Side-chain edits in a minibinder against bacterial glutaredoxin

The target is a bacterial glutaredoxin, a small protein of the thioredoxin fold. The site combines loops and helices, with exposed aromatic rings and backbone groups lying between a positively charged patch and a negatively charged one.

Target sequence: MDVNERIKAVLAEHPIVLFMKGTPEFPMCGFSSRAAQALNESHAQFHAVNVLADPEIRAALPHYANWPTFPQLFIQGELIGGCDIVEDLKASGELARMAADVAGASHA

Starting binder, 79 residues: ESYMERLLRDKEAARAFMRLVESYYYYKGLGSERGLEGARRRMREGFASEEEFLRFIERFAERFGSFDAFFDRLDKVIQ

Predicted structure:
Amino acid sequence: MDVNERIKAVLAEHPIVLFMKGTPEFPMCGFSSRAAQALNESHAQFHAVNVLADPEIRAALPHYANWPTFPQLFIQGELIGGCDIVEDLKASGELARMAADVAGASHA
Amino acid sequence: ESYMERLLRDKEAARAFMRLVESYYYYKGLGSERGLEGARRRMREGFASEEEFLRFIERFAERFGSFDAFFDRLDKVIQ
Repeated sequence: MDVNERIKAVLAEHPIVLFMKGTPEFPMCGFSSRAAQALNESHAQFHAVNVLADPEIRAALPHYANWPTFPQLFIQGELIGGCDIVEDLKASGELARMAADVAGASHA
Repeated sequence: ESYMERLLRDKEAARAFMRLVESYYYYKGLGSERGLEGARRRMREGFASEEEFLRFIERFAERFGSFDAFFDRLDKVIQ
């Protein structure tokens, strides 16, 4: 399966996806650790993709999303940003609101 | 000392560079010309143009094997 189709499939299956280095339990990069922590503190349910375990996604995602760094947060298939953007959204309360809206949509 | 050497030693310079990178790509993706103008203004503190900024990013790929590998080095400086 083409790597872009694999990325699309993950994004279609999960409303919130974090592509990161490592896992939320064992992050391998400070940027990834901070983004996962921001999501946890916002009480967001999210799917993590460890790009260190998937070299094809790691190589393809920057071009796919036009975003050169990891982590990358997607909500409902759309790129939100990397570590600094996610932390800014957390600090403003917007990240928690976005996560709640996604959860509210699944209840409806 | 070169700007690259400063980024690899100076935590505040590395943080400012990372914020510039994220800000640029964020507003580029939104199509926000107002946001891009702000990012370009901040670029002038270290770069003559958007083209020079992007060429700077490409130069790391030549030296470190990839821009992603350069970010791993900045992570150690910042974190």

The binder initially meets this site with two helices. Helix 2 lies against the target's Trp67 and the stretch around acidic Asp84 and Asp88, while helix 5 reaches the target's Phe31 and basic Lys21 and Arg58. All structures and binding effects here are computed, and only experiments could confirm them. Each variant is compared with the parent, meaning the best design so far.

1. What happens if the binder's Tyr25, in helix 2, changes to Met? Prediction: the variant ranks far worse. Tyr25 rests against the target's Trp67 and Pro68, whereas with Met the binder cannot be placed reliably. A flat ring may suit these two cyclic side chains better than a flexible chain does. The starting design remains the parent.

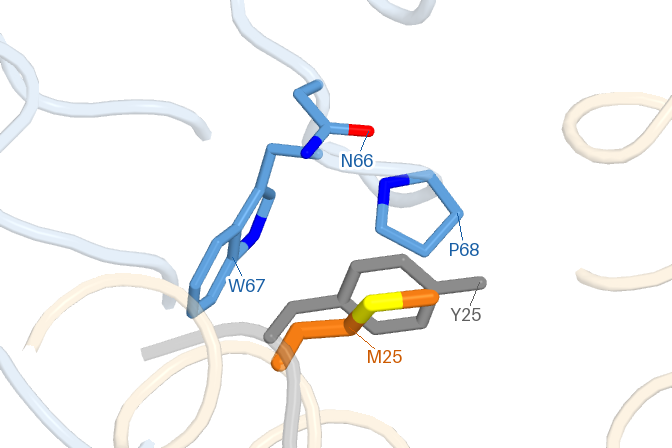
Tyr25 to Met is shown near target Asn66, Trp67 and Pro68, with the old side chain gray, the new one orange and target residues blue. The close-ups each come from a single predicted structure, whose polar contacts are dashed; only those that persist from model to model count as bonds in the text.

2. How does the binder respond to Phe60 to Ala, in helix 4? Prediction: the edit is expected to boost binding greatly. Neither residue makes a lasting contact with the target, so contacts do not explain the gain. Removing a bulky ring might let the binder's helices settle differently. This variant becomes the parent.

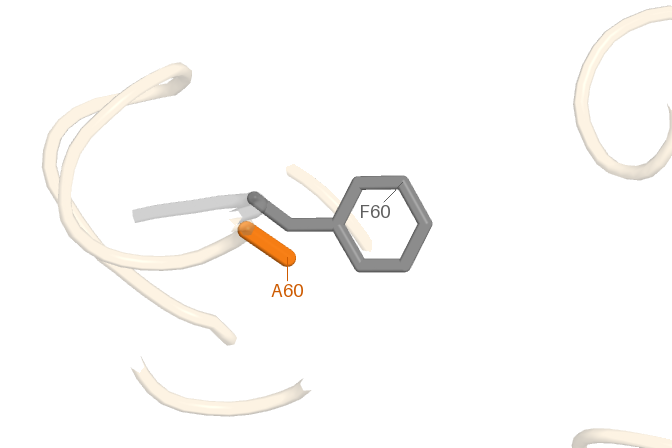
Phe60 to Ala is shown, with no target residue close enough to draw.

3. With Ala60 in place, what does Tyr25 to Met do? Prediction: the variant comes out far behind. Met lies against the target's Asn66, Trp67 and Pro68, just as Tyr does in the parent. Reaching the same neighbours appears insufficient, perhaps because Met lacks the ring's broad, rigid face. Tyr25 stays.

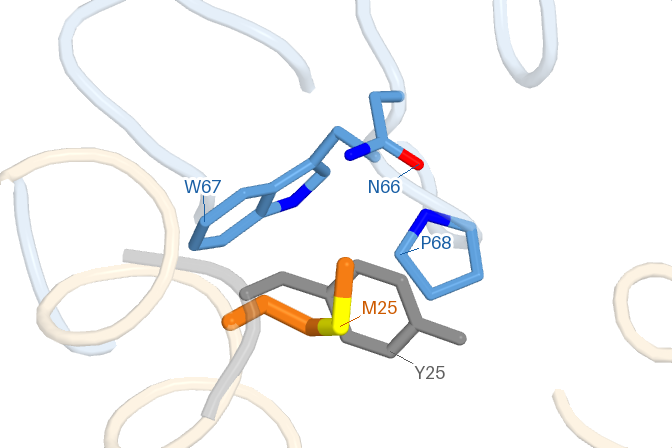
Tyr25 to Met appears beside target Asn66, Trp67 and Pro68.

4. What follows from Glu22 to Asp, which shortens an acidic side chain in helix 2? Prediction: computed binding is sharply reduced. Glu22 hydrogen-bonds to the backbone of the target's Cys83, Asp84 and Ile85. Asp keeps only the bond to Asp84 and also loses contact with the target's Gly82. Backbone NH groups at the start of a helix often welcome a carboxylate, and Glu probably has the reach to use them, despite the like charge on Asp84. Glu22 is retained.

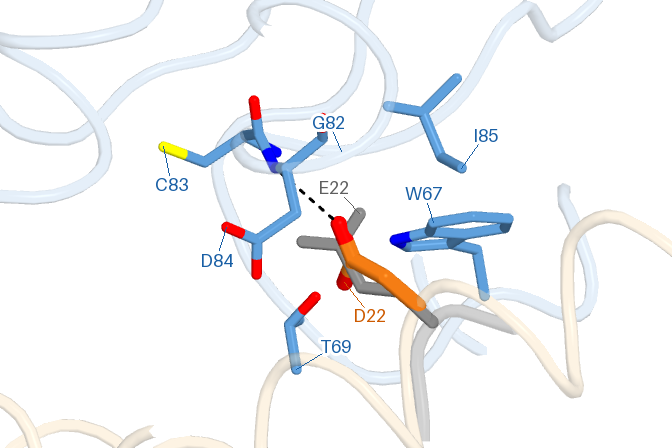
Glu22 to Asp is drawn with target Trp67, Thr69 and Gly82 through Ile85.

5. Suppose Lys28 to Leu in helix 2 comes with Gly46 to Asn in helix 3: how does the pair fare? Prediction: it ranks better. Position 28 only grazes the target's Asn66 with either side chain, and position 46 has no persistent target contact. Elsewhere, the binder's Met18 gains contact with the target's Thr69. The benefit may be indirect, through the binder's own helices, and cannot be assigned to either edit alone. Both are carried forward.

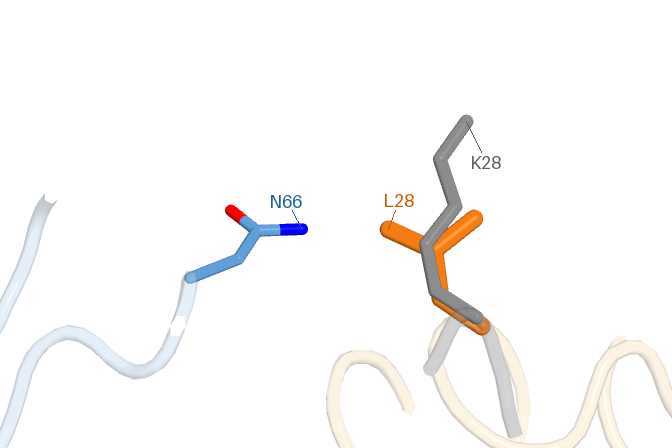
Lys28 to Leu is shown near target Asn66.

6. What is the effect of lengthening an acid in helix 5, Asp75 to Glu? Prediction: modelled binding is essentially unchanged. Asp75 touches the target's Cys29 and Phe31 and hydrogen-bonds to the backbone of Gly30. Glu touches Gly30 and Phe31 without that bond. The binder's Met18 also shifts from target Thr69 to Phe31, and its Asp72 loses a salt bridge to target Arg58 while packing around target Lys21 increases. These changes may roughly cancel, and the parent keeps Asp75.

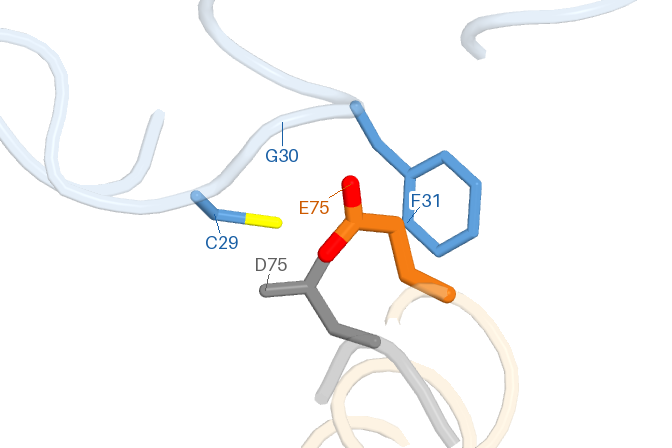
Asp75 to Glu appears with target Cys29, Gly30 and Phe31.

7. What happens when a ring in helix 5 gives way to an amide, Phe71 to Gln? Prediction: computed binding is greatly improved. Phe71 sits against the target's Phe31, Thr69 and Phe70. Gln preserves the packing with Phe31 and Thr69 and forms a hydrogen bond to the backbone of Phe70, plausibly satisfying a polar group that a ring can only cover. Other contacts appear too: binder Met18 meets target Phe31, binder Glu22 packs against target Cys83, and binder Asp68 makes a backbone hydrogen bond to target Lys21. Gln71 joins the parent.

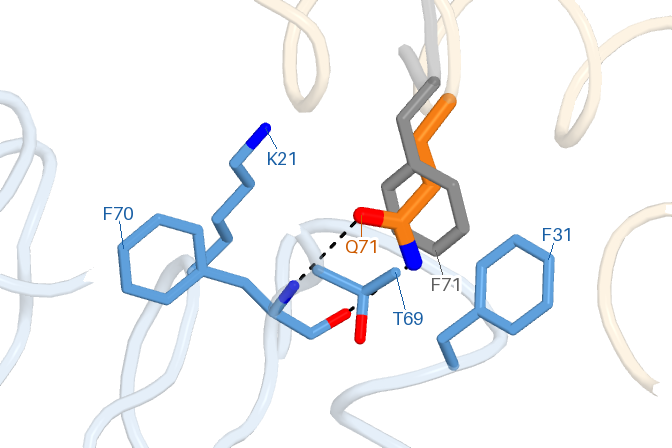
Phe71 to Gln is drawn among target Lys21, Phe31, Thr69 and Phe70.

8. How do Met18 to Arg in helix 2 and Gln79 to His at the binder's end perform together? Prediction: the variant ranks about level with the parent. Arg keeps Met's contacts with target Phe31 and Thr69 and adds a hydrogen bond to the Phe70 backbone. Where Gln79 merely brushes target Gly30, His lies against Gly30, Phe31 and Arg34, hydrogen-bonding to the last. Losses elsewhere, including the salt bridge from binder Arg19 to target Asp84, may offset these additions. Neither edit is kept.

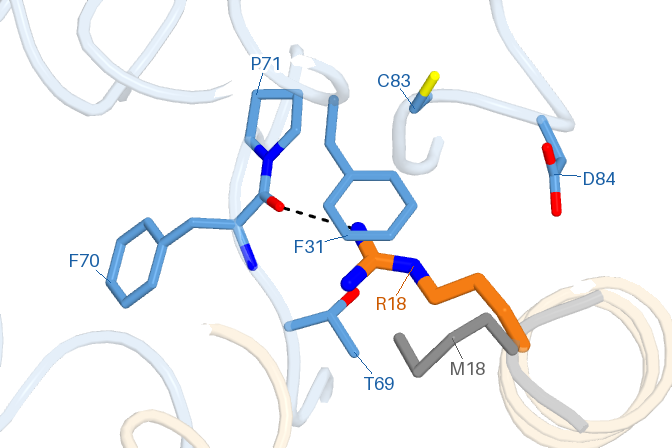
Met18 to Arg is shown with target residues including Phe31, Thr69 and Phe70.

9. What does Asp68 to Tyr do in helix 5? Prediction: the edit is expected to diminish binding. Asp68 forms salt bridges with the target's Lys21 and Arg58. Tyr touches both, along with Phe70, but loses those bridges and the backbone hydrogen bond to Lys21. The binder's Asp72 also loses its bridge to Arg58. This basic patch seems to prefer a complementary charge to a larger neutral surface, and Asp68 stays.

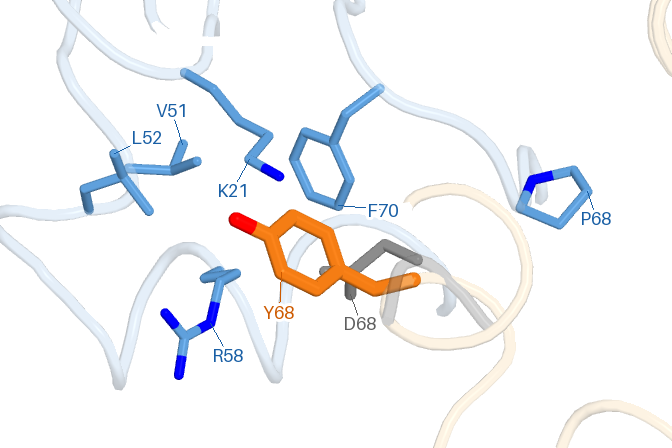
Asp68 to Tyr appears with target residues including Lys21, Arg58 and Phe70.

10. Where does a variant with Tyr25 to Asn in helix 2 and Asp72 to Tyr in helix 5 land? Prediction: it falls far behind. In the parent, Tyr25 covers target Asn66 through Pro68, and Asp72 pairs with target Lys21 and Arg58. The variant has no dependable bound arrangement from which to read new contacts. Losing the ring, the charge or both could be responsible. The parent stands.

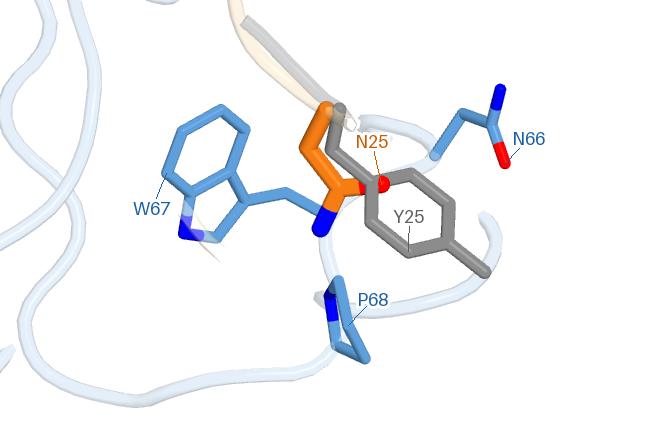
Tyr25 to Asn is laid onto the parent's pose beside target Asn66, Trp67 and Pro68.

11. The binder's Glu22 sits close to the target's Asp84, so what comes of reversing its charge, Glu22 to Lys? Prediction: modelled binding is strongly reduced. Lys forms a salt bridge with Asp84 but gives up the backbone hydrogen bonds to target Cys83 through Ile85, along with the surrounding packing. The binder's Arg19 loses its own bridge to Asp84, and its Met18 leaves target Phe31 and Thr69. Matching the backbone apparently matters more here than matching the nearest charge. Glu22 remains.

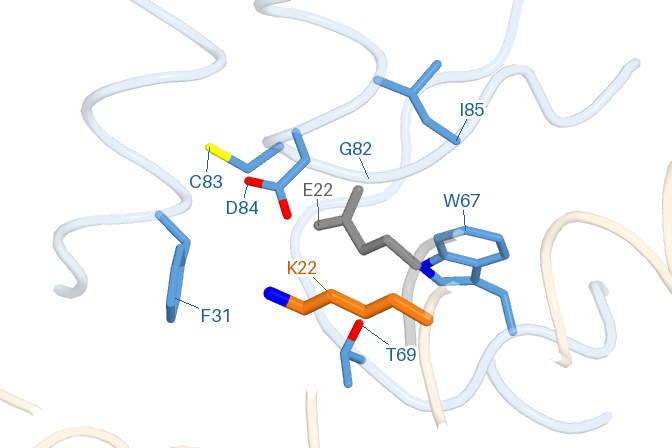
Glu22 to Lys is drawn with target residues including Trp67 and Gly82 through Ile85.

12. How does Phe67 to Met, in helix 5, compare with the parent? Prediction: the two rank about the same. Both side chains rest on the target's Pro68 and Thr69, which suggests that nonpolar bulk serves here with or without a ring. The parent keeps Phe67.

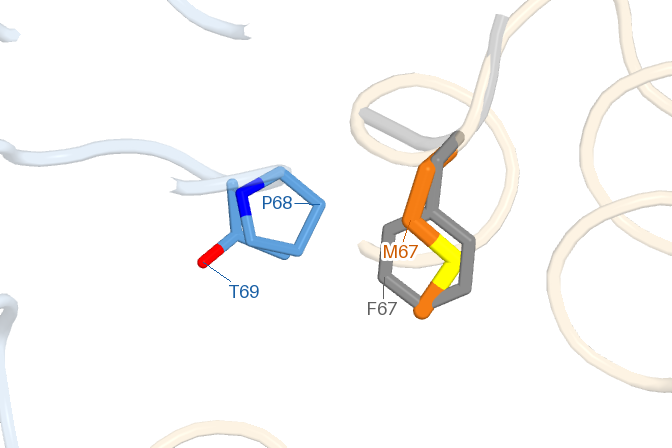
Phe67 to Met is shown beside target Pro68 and Thr69.

13. What if helix 5 takes both Asp68 to Trp and Gln71 to Tyr? Prediction: the variant ranks far worse. Its placement on the target is uncertain, so its contacts are unknown. The edits remove the acid that pairs with target Lys21 and Arg58 and the amide that bonds to the target's Phe70 backbone. Large rings may also crowd this surface, though their separate effects cannot be told apart. Neither is adopted.

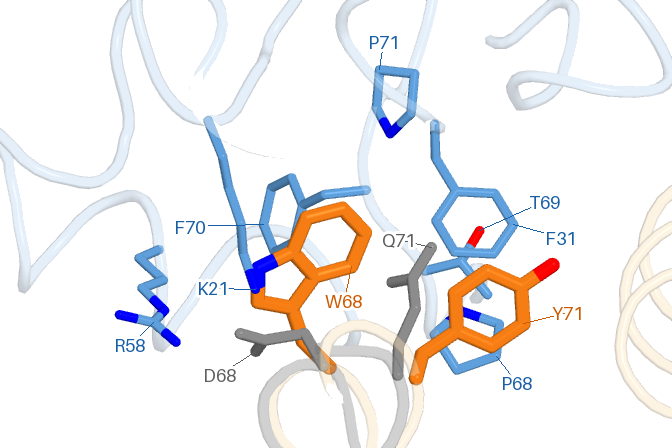
Asp68 to Trp and Gln71 to Tyr are laid onto the parent's pose near target residues including Lys21, Phe31, Arg58 and Phe70.

14. Does it matter which positive side chain helix 2 carries, as in Arg19 to Lys? Prediction: computed binding holds about steady. Arg19 forms salt bridges with the target's Asp84 and Asp88, while Lys makes only a glancing contact with Asp84. These bridges may contribute little overall, as is common for charge pairs that compete with water. Arg19 is left in place.

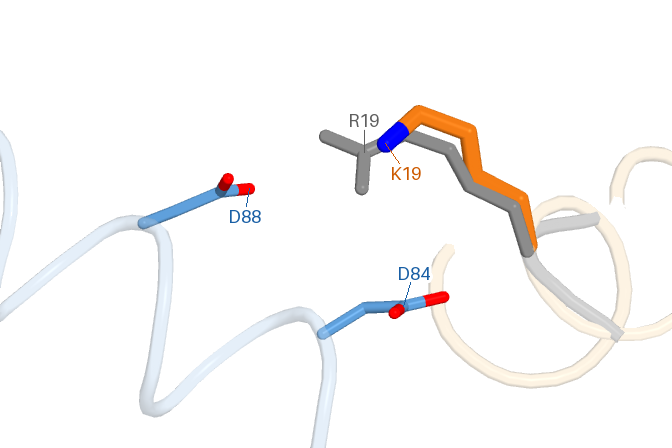
Arg19 to Lys appears with target Asp84 and Asp88.

15. What about Ser66 to Ala, in a binder loop just before helix 5? Prediction: the variant comes out roughly even. Neither residue engages the target consistently, so the hydroxyl has no evident role at the interface. Ser66 stays.

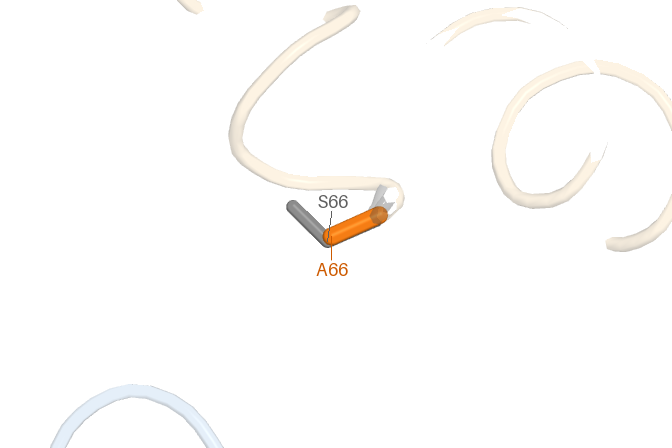
Ser66 to Ala is shown, with no target residue near enough to include.

16. How does helix 2 fare with Glu22 to Arg plus Tyr25 to Leu? Prediction: the pair is expected to diminish binding severely. No reliable complex emerges. The variant lacks both the carboxylate that bonds to the backbone of target Cys83 through Ile85 and the ring that covers target Trp67 and Pro68. The result agrees with the single edits at these positions, without showing which loss weighs more. The parent is unchanged.

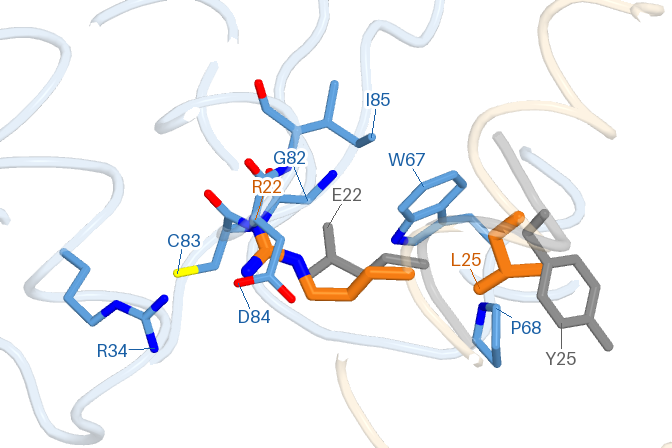
Glu22 to Arg and Tyr25 to Leu are laid onto the parent's pose near target residues including Trp67, Pro68 and Asp84.

17. What happens when two binder acids become branched and nonpolar, Glu22 to Val and Asp68 to Ile? Prediction: the variant comes out far behind. It cannot be positioned on the target with any certainty. Val has no side-chain group to reproduce Glu22's hydrogen bonds, and Ile cannot form salt bridges with target Lys21 and Arg58, so either edit could contribute. Both acids are retained.

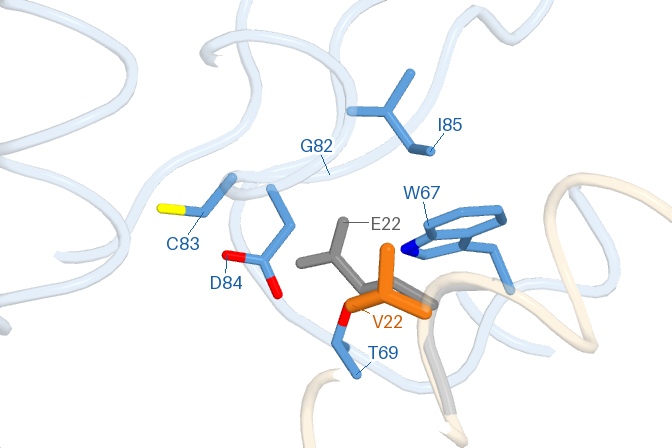
Glu22 to Val is laid onto the parent's pose with target Trp67, Thr69 and Gly82 through Ile85.

The best design of the series carries Lys28 to Leu, Gly46 to Asn, Phe60 to Ala and Phe71 to Gln. It ranks far better than the start, and its interface is predicted with confidence.

Final sequence: ESYMERLLRDKEAARAFMRLVESYYYYLGLGSERGLEGARRRMRENFASEEEFLRFIERAAERFGSFDAFQDRLDKVIQ

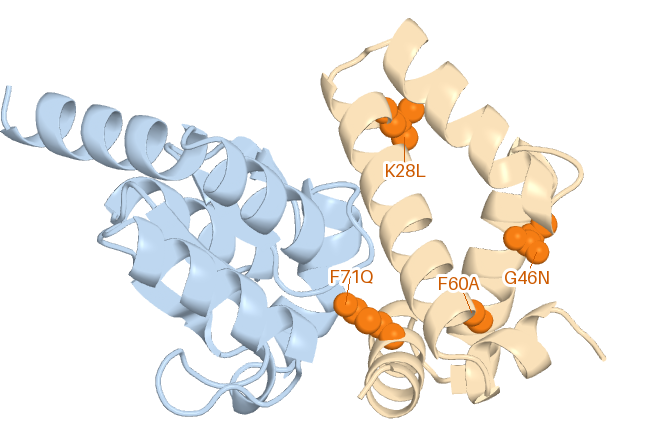
The whole final complex shows the target in pale blue and the binder in pale orange, with side chains that differ from the start as orange spheres.

What, then, does this target want from a binder? On helix 2, the predictions favor Glu at position 22, an acid long enough to reach the backbone of target Cys83 through Ile85, and Tyr at 25, a ring against target Trp67 and Pro68. On helix 5, they favor Asp at 68, facing target Lys21 and Arg58 alongside the binder's Asp72, and Gln at 71, which both packs and hydrogen-bonds to the target's backbone. Away from the interface, they favor Ala over Phe at 60, and Leu28 with Asn46 as a pair.

Binder positions 19, 67 and 75 tolerate the similar side chains tried there. The predictions argue against shortening or reversing the acid at 22, replacing the ring at 25, and trading the polar side chains at 68 and 71 for aromatic bulk.